Biochemist: The target is a type II toxin-antitoxin system RelE/ParE family toxin from Sphingobacteriaceae.

Target sequence: MAQRLIISSAAFDDFDRIIAFNNNRNHSEIYSKKIIKGLFDRFKKLAQNPRLGLRTSQANIYLLIWTDFYIYYKYTDQHSDIIIINVFHQKENI

Starting nanobody, numbered sequentially along the chain: QVQLVESGGGLVQAEGSLRLSCLVSGDGINSVIMGWYRQAPGKQREFVARIYFGGITYYADSVRGRFTISKDNSKKTLYLQMGSLQPEDTAVYYCRLVLSRSYWGQGTQVTVSS

This is the structural model for those sequences.
């Protein structure tokens, strides 16, 4: 169980980008509200089970896949914090 | 199309309190992301607080525990309650919302005297 959930400044920039893109494309905020709600629900589950994600090639960095979104986060047993590093849409991750 | 008007700034003594308001036109108060930023003279604009729809909030480390962001949808107003103010909180405070791009208000001056 994670002691704290921390969202990095880079992850906040990712939220802004994703929301602005979808609001512009859809001419509506409906989908962006679903995205944000879904992301924070996943972050809550990560706080309950920090090892839910797949290991990456970088030490202590994990990948959680939710719908078309890739959530990169950092976790170690020593610090027990979850740090959300980035969120990307599947296609923009290239 | 979207207008943001800040008010509530002014001169306040250190350790004092102030509440900023941001009146938001139309349906902008239901934006997914709204927040407050500030800019002191000669410095870059910095993040202060943000609120997502559903009431999730986040704060800069420098203001956590002292400032509270909130909104009142019926009054179409975003608030920043500032407590335990210090001289280093002196800045122009801007409200912001994100739609297809960021929209900013004109700013309101907050001056904290020692």
């Amino acid at each position: 169980m994670a002691q704290r959930l921390i969202i990095s400044s880079a992850a906040f920039d990712d939220f802004d980008r994703i929301i602005a893109f979808n609001n512009n494309r859809n001419h509506s905020e409906i989908y962006s509200k679903k995205i944000i709600k879904g992301l924070f629900d996943r972050f809550k589950k990560l706080a309950q089970n920090p090892r839910l994600g797949l290991r990456t090639s970088q030490a202590n960095i994990y990948l959680l896949i939710w719908t078309d979104f890739y959530i990169y986060y950092k976790y170690t047993d020593q610090h027990s914090d979850i740090i959300i590093i980035n969120v990307f849409h599947q296609k923009e991750n290239i | 199309q979207v207008q943001l008007v800040e008010s509530g700034g002014g001169l306040v003594q250190a350790e004092g309190s102030l509440r900023l308001s941001c009146l938001v036109s139309g349906d902008g108060i239901n934006s997914v992301i709204m927040g407050w930023y500030r800019q002191a003279p000669g410095k870059q604009r910095e993040f202060v607080a943000r609120i997502y729809f559903g009431g999730i909030t986040y704060y800069a480390d420098s203001v956590r525990g002292r400032f509270t962001i909130s909104k009142d949808n019926s009054k179409k107003t975003l608030y920043l309650q500032m407590g335990s103010l210090q001289p280093e909180d002196t800045a122009v405070y801007y409200c912001r919302l994100v739609l297809s791009r960021s929209y900013w208000g004109q700013g309101t001056q907050v001056t904290v005297s020692s």

Structural biologist: Every structure here, and every gain, loss or tie in binding, is computed rather than measured.

Biochemist: With the starting nanobody as the reference, which way does predicted binding move for Ile33→Arg in CDR1?

Structural biologist: Downward. The nanobody's Ile33 rests against Ile19 on a target helix, and with arginine there is no reliable model of the complex. The target's Asp16 is nearby, but a long, charged side chain may not fit the space beside it.

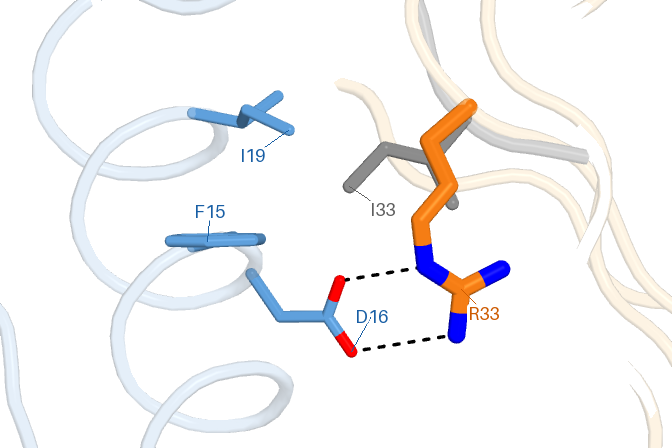
Ile33→Arg near the target's Phe15, Asp16 and Ile19, with the old side chain gray, the new one orange and target residues blue. Each close-up shows one of several predicted models, with close polar atoms joined by dashes; the text goes by what most predictions agree on, which may be fewer bonds.

Biochemist: Would ordering Tyr52→Trp, in CDR2, give me a better binder than I have now?

Structural biologist: No, a worse one is predicted. Tyr52 lies against a hydrophobic patch formed by the target's Phe12, Phe15, Ile36 and Phe40. The tryptophan variant cannot be placed with confidence, perhaps because its larger ring system crowds that patch.

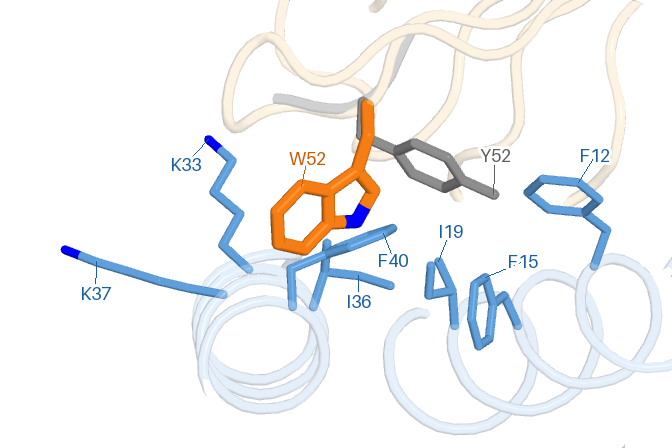
Tyr52→Trp laid onto the reference pose, with target residues including Phe12, Phe15, Ile36 and Phe40.

Biochemist: Does Ile33→Gln weaken or strengthen binding?

Structural biologist: It strengthens predicted binding greatly, and this variant becomes the reference. Position 33 trades its contact with the target's Ile19 for a hydrogen bond to Asp16. The nanobody's Tyr52 also bonds to Asp16 and takes up Ile19, while its Ile56 reaches the target's Ile7, though its Arg96 loses a salt bridge to Asp16. Glutamine, shorter than arginine and uncharged, seems well sized to offer the carboxylate a hydrogen bond.

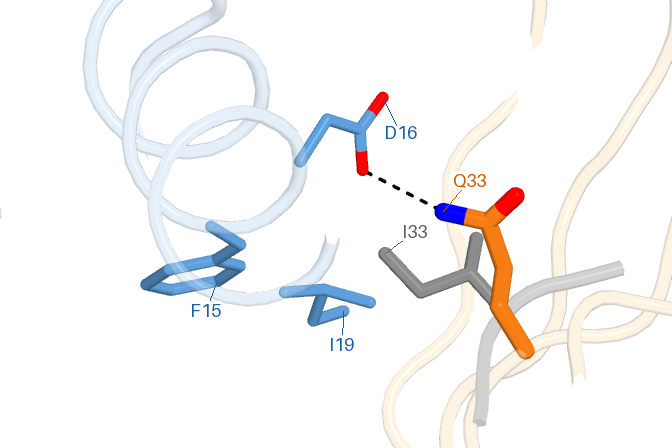
Ile33→Gln with the target's Phe15, Asp16 and Ile19.

Biochemist: Does Ser100→Gln, in CDR3, strengthen or weaken the complex?

Structural biologist: It weakens the modelled complex. In the reference, Ser100 sits against the target's His27, whereas glutamine only grazes Asn23, His27 and Ser28. The longer side chain apparently finds no snug place among these polar residues.

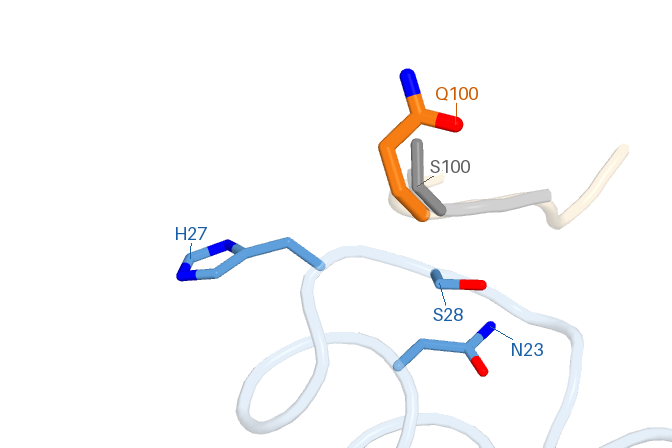
Ser100→Gln with the target's Asn23, His27 and Ser28.

Biochemist: Can the Ser100→Gly variant out-bind the reference?

Structural biologist: No, it is predicted to fall far short, with no dependable binding pose. Glycine removes the side chain that meets the target's His27 and may also loosen the loop. Together with the glutamine result, this suggests that the position suits a small side chain.

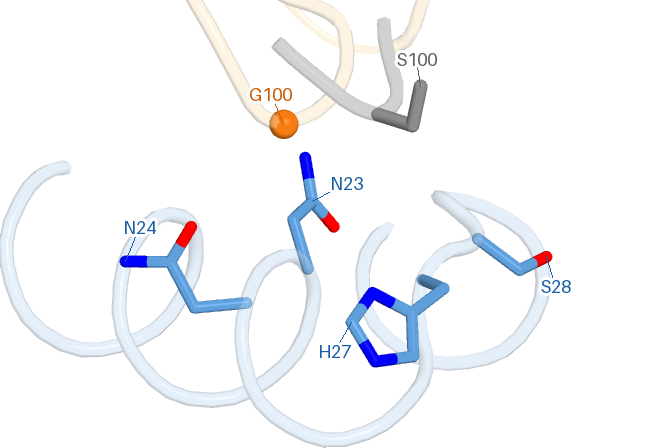
Ser100→Gly laid onto the reference pose, with the target's Asn23, Asn24, His27 and Ser28.

Biochemist: Which better describes the Ile56→Trp variant in CDR2, a stronger binder than the reference or a weaker one?

Structural biologist: A weaker one, by prediction. Ile56 touches the target's Ile7, on a strand, along with Phe12 and Phe40. Tryptophan keeps only Phe40, so its broad, rigid rings seem to fit this surface less well than a compact aliphatic group.

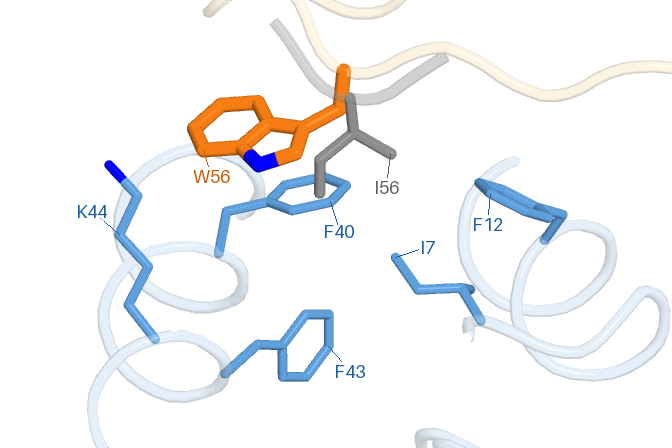
Ile56→Trp with target residues including Ile7, Phe12 and Phe40.

Biochemist: For Tyr52→Arg, what is the direction of any change in binding?

Structural biologist: Sharply downward in the prediction. Tyr52 now nestles against the target's Phe12, Phe15 and Ile19 while hydrogen-bonding to Asp16. Arginine could in principle pair with that aspartate, but no convincing complex emerges. Putting a charge in place of a ring among hydrophobic residues is probably too costly.

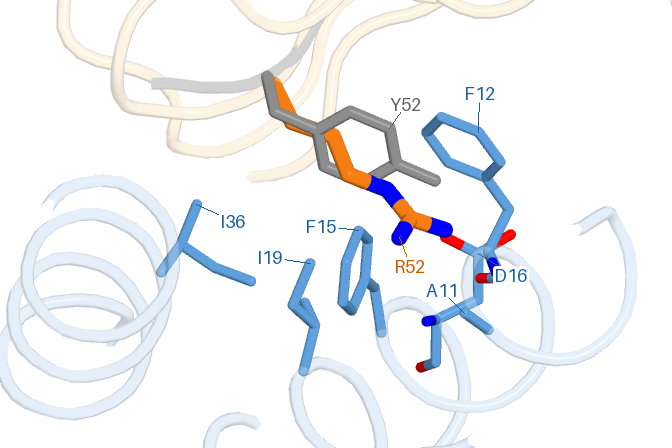
Tyr52→Arg laid onto the reference pose, with target residues including Phe12, Phe15, Asp16 and Ile19.

Biochemist: Would I get a better binder by ordering Val32→Arg, in CDR1?

Structural biologist: No, the expected binding is much worse. Val32 tucks among the target's Ile19, Glu29, Ser32, Lys33 and Ile36, and its backbone hydrogen-bonds to Glu29. With arginine the pose becomes uncertain, which suggests that this niche has little room for a long, charged residue.

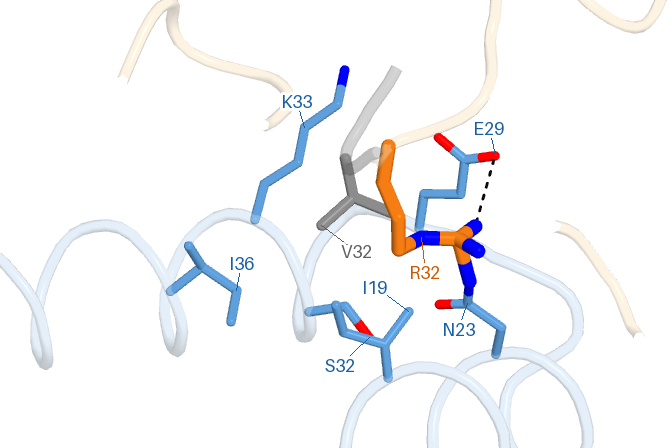
Val32→Arg with target residues including Ile19, Glu29, Ser32, Lys33 and Ile36.

Biochemist: Is binding weakened or strengthened by Tyr52→Gly?

Structural biologist: It is predicted to weaken greatly, and the model settles on no trustworthy arrangement. Glycine has neither the ring that covers the target's Phe12, Phe15 and Ile19 nor the hydroxyl for Asp16. Since tryptophan and arginine also fare worse, the site appears to want an aromatic group of about tyrosine's size.

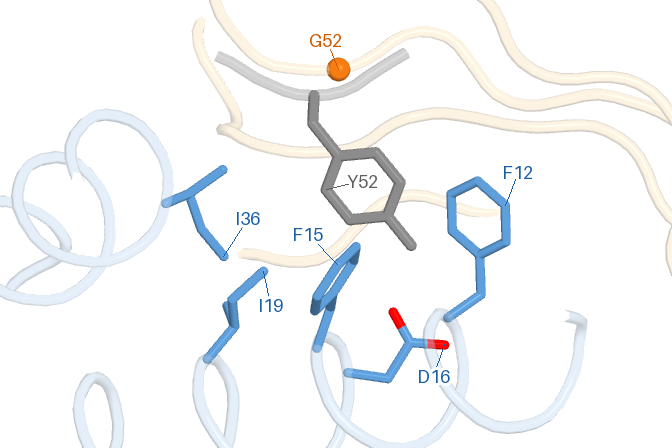
Tyr52→Gly with the target's Phe12, Phe15, Asp16, Ile19 and Ile36.

Biochemist: Does Val32→Leu + Thr57→Arg, spanning CDR1 and CDR2, strengthen or weaken the complex?

Structural biologist: It weakens the computed complex greatly. Leu32 keeps most of valine's contacts, including the backbone bond to the target's Glu29, but no longer packs against that residue. Thr57 brushes the target's Phe12, while Arg57 finds no lasting partner.

Elsewhere, the nanobody's Asn30 loses its backbone bond to Lys33, Arg50 its salt bridge to Asp16, and Tyr52 its contact with Phe15. New contacts from Arg50 to the target's Phe12, and from Tyr58 to its Ile7 and Phe40, evidently do not compensate. Leucine's extra bulk may shift the fit, but neither mutation can be singled out.

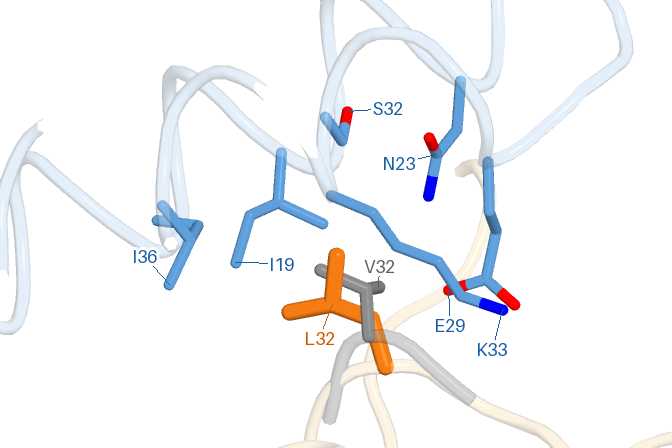
Val32→Leu with target residues including Ile19, Glu29, Lys33 and Ile36.

Biochemist: Can Ser31→Tyr + Tyr52→Trp out-bind the reference?

Structural biologist: No, the prediction puts it far behind and gives no secure pose. Ser31, in CDR1, only skims the target's Glu29, whereas Tyr52 engages both the hydrophobic patch and Asp16. Tryptophan alone is unfavorable in the starting nanobody, so it is a plausible contributor, but the effect of Tyr31 remains unknown.

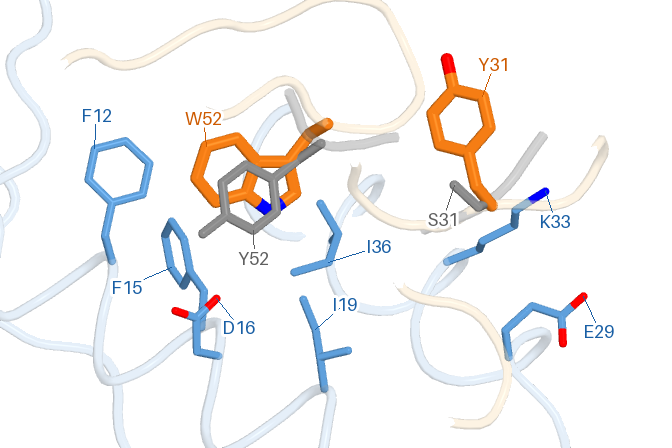
Ser31→Tyr + Tyr52→Trp with target residues including Phe12, Phe15, Asp16, Ile19 and Glu29.

Biochemist: Is the Arg50→Ser variant, in CDR2, a stronger binder than the reference or a weaker one?

Structural biologist: A much weaker one, as modelled. Arg50 forms a salt bridge with the target's Asp16, and the serine variant has no well-defined pose. Serine gives up both charge and reach, and either loss could matter.

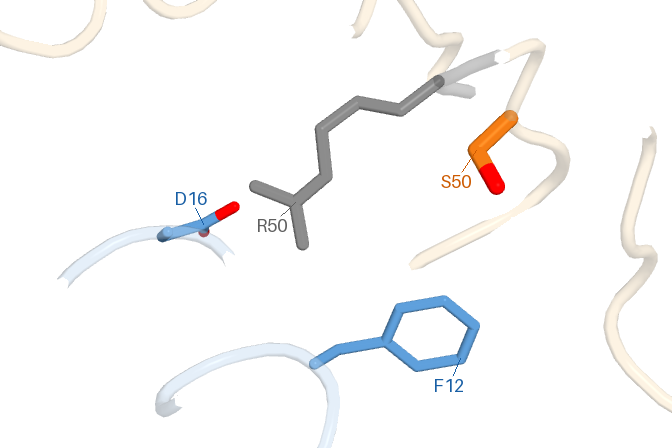
Arg50→Ser with the target's Phe12 and Asp16.

Biochemist: Which way, if any, does binding move with Tyr58→Phe, also in CDR2?

Structural biologist: Upward in the prediction, making this the new reference. Tyr58 contacts the target's Ser9 and Phe12, while phenylalanine lies against Ile7, Phe12 and Phe40. Shedding the hydroxyl plausibly lets the ring settle into more hydrophobic surroundings.

Other nanobody residues rearrange too. Arg96 takes over the Asp16 salt bridge from Arg50, which now leans on Phe12, and Val98 reaches Ile19. Tyr52 gives up Phe15 and its bond to Asp16, so those particular contacts seem dispensable.

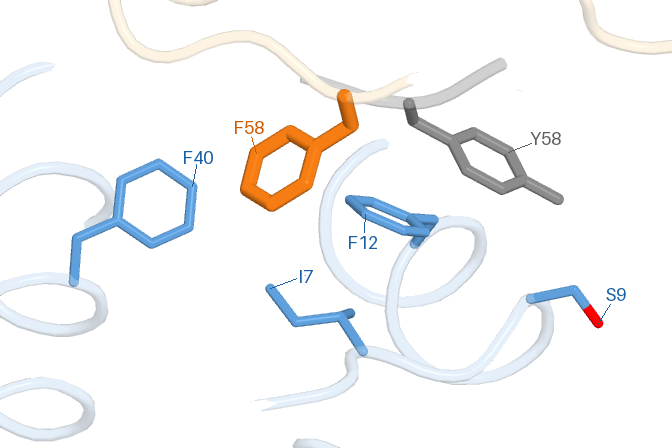
Tyr58→Phe with the target's Ile7, Ser9, Phe12 and Phe40.

Biochemist: Would ordering Ile56→Leu get me a better binder?

Structural biologist: No, an equivalent one is predicted, so Ile56 stays. In this reference isoleucine contacts the target's Phe40, and leucine does the same. Unlike tryptophan, it preserves the size and aliphatic character, and the branching seems to matter little.

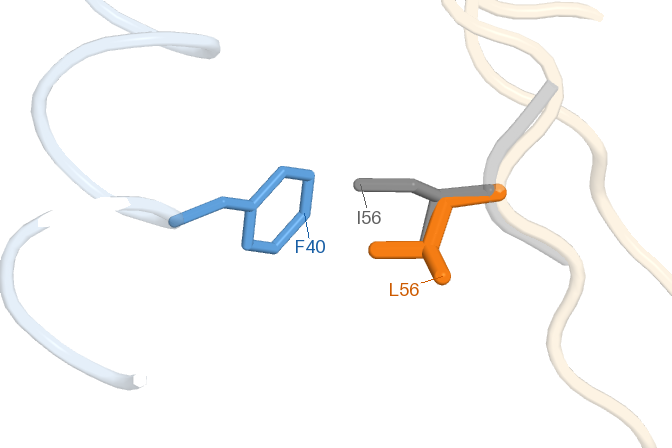
Ile56→Leu with the target's Phe40.

Biochemist: Does Gly54→Leu + Ser100→Thr weaken or strengthen binding?

Structural biologist: It strengthens predicted binding, and both mutations enter the reference. Gly54, in CDR2, has no persistent contact, whereas leucine lies against the target's Lys37, presumably along its hydrocarbon stem. Ser100 by now touches the target's Asn24, and threonine adds Asn23 while staying small and keeping a hydroxyl. Either change could account for the gain.

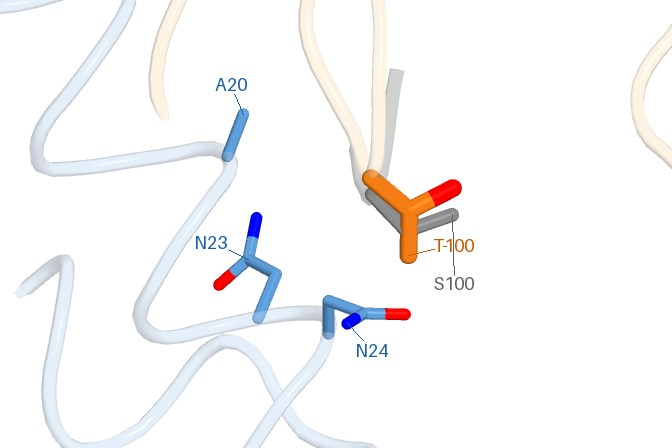
Ser100→Thr with the target's Ala20, Asn23 and Asn24.

Biochemist: Is the complex strengthened or weakened by Phe58→Lys + Arg101→Ile?

Structural biologist: It is greatly weakened in the prediction, with no credible pose. Phe58 sits against the target's Ile7, Phe12 and Phe40, while Arg101, in CDR3, makes only glancing contact with Ala20. A charge in that hydrophobic cluster is the likelier problem, although the paired mutations cannot be separated.

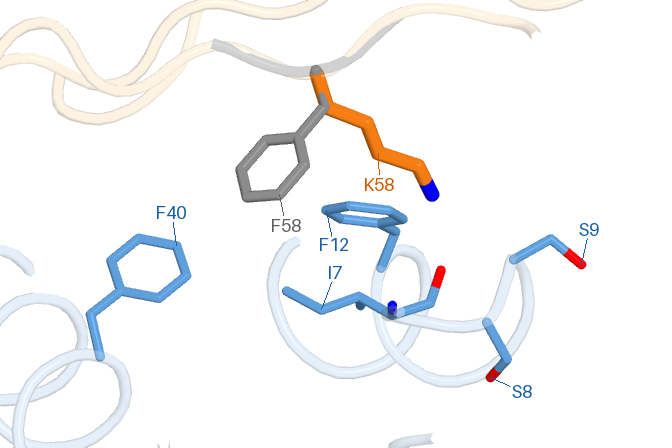
Phe58→Lys laid onto the reference pose, with target residues including Ile7, Phe12 and Phe40.

Biochemist: Can the Ser31→Lys variant out-bind the reference?

Structural biologist: No, it is predicted to tie, and Ser31 stays. Serine here hydrogen-bonds to the target's Glu29, while lysine lies against it and forms a salt bridge. One polar interaction replaces another, and the ion pair may gain little once it has to compete with water.

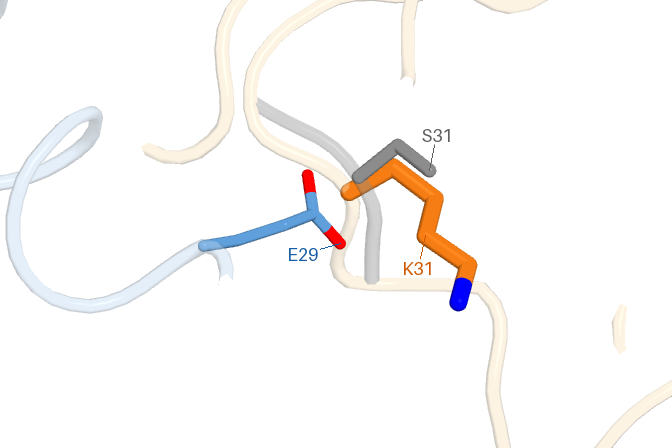
Ser31→Lys with the target's Glu29.

Biochemist: Would you call Leu54→Gln a stronger binder than the reference, or a weaker one?

Structural biologist: Neither; its computed binding is about the same, so Leu54 remains. Leucine rests on the target's Lys37, whereas glutamine only lightly meets Ile36, Lys37 and Phe40. Close hydrophobic contact therefore seems optional here, though this does not establish that Thr100 supplies the earlier gain.

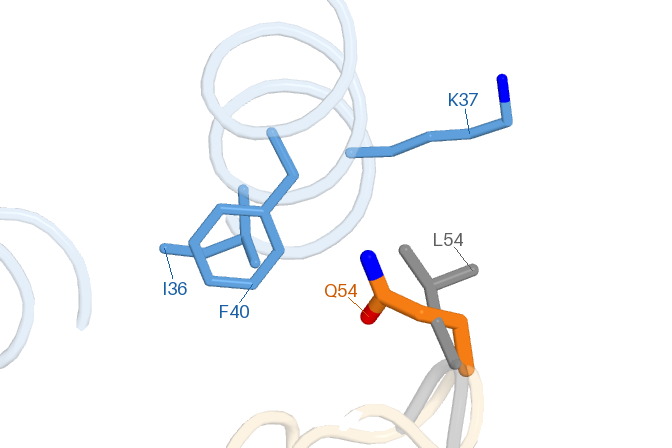
Leu54→Gln with the target's Ile36, Lys37 and Phe40.

Biochemist: For Arg50→Trp, in which direction does binding change, if at all?

Structural biologist: Steeply downward, according to the prediction. Tryptophan touches the target's Phe12 just as arginine does, but the nanobody's Gln33 loses its hydrogen bond to Asp16, and Tyr52 loses Phe12. The bulky rings may displace these neighbors. With serine also unfavorable, arginine's slender length or its charge seems to matter even without a direct salt bridge.

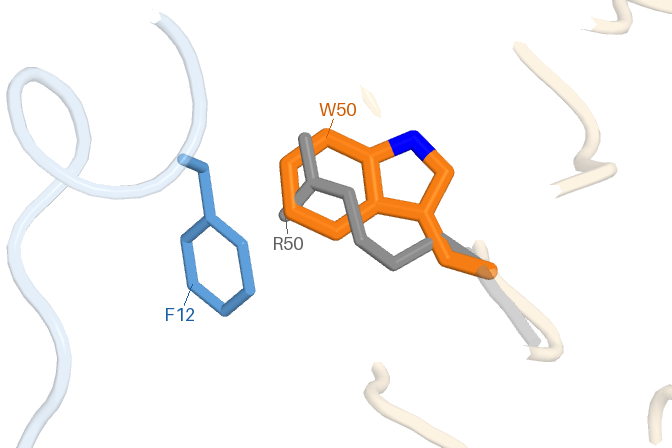
Arg50→Trp with the target's Phe12.

Biochemist: Which design comes out best overall?

Structural biologist: The one carrying Ile33→Gln + Gly54→Leu + Tyr58→Phe + Ser100→Thr. It is predicted to bind far better than the starting nanobody, and its interface is modelled with confidence.

Final sequence: QVQLVESGGGLVQAEGSLRLSCLVSGDGINSVQMGWYRQAPGKQREFVARIYFLGITFYADSVRGRFTISKDNSKKTLYLQMGSLQPEDTAVYYCRLVLTRSYWGQGTQVTVSS

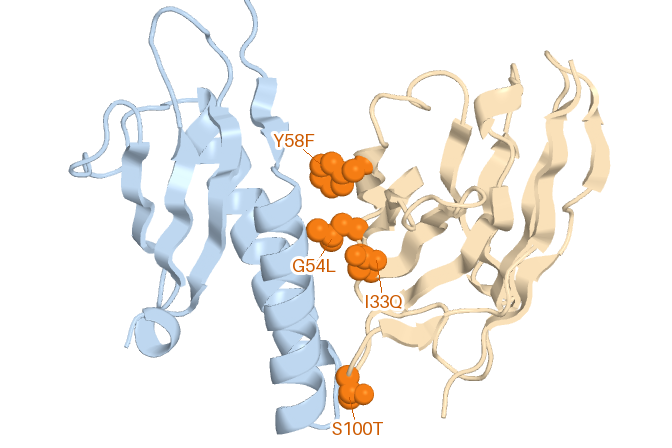
The whole final complex, with the target pale blue, the nanobody pale orange and side chains that differ from the start as orange spheres.

Biochemist: What does this target want from a binder?

Structural biologist: The predictions favor covering its hydrophobic surface with side chains of closely matched size. In CDR2, that means Tyr52 against the target's Phe12, Ile36 and Phe40, Phe58 against Ile7, Phe12 and Phe40, and isoleucine or leucine at 56 against Phe40. In CDR1, compact Val32 fills the niche around the target's Ile19 and Ile36, and its backbone bonds to Glu29.

They also favor polar partners for the target's Asp16. Gln33 brings the largest single predicted gain, and the nanobody's Arg96 supplies a salt bridge in the final model. Arginine is worth keeping at 50, beside the target's Phe12, and a small serine or threonine suits 100, near its Asn23 and Asn24. Positions 31 and 54 look more tolerant, accepting lysine and glutamine respectively.

The predictions argue against arginine at the nanobody's 32, 33 or 52, tryptophan at 50, 52 or 56, glutamine at 100, and probably lysine at 58. They likewise disfavor cutting back to serine at 50, or to glycine at 52 or 100.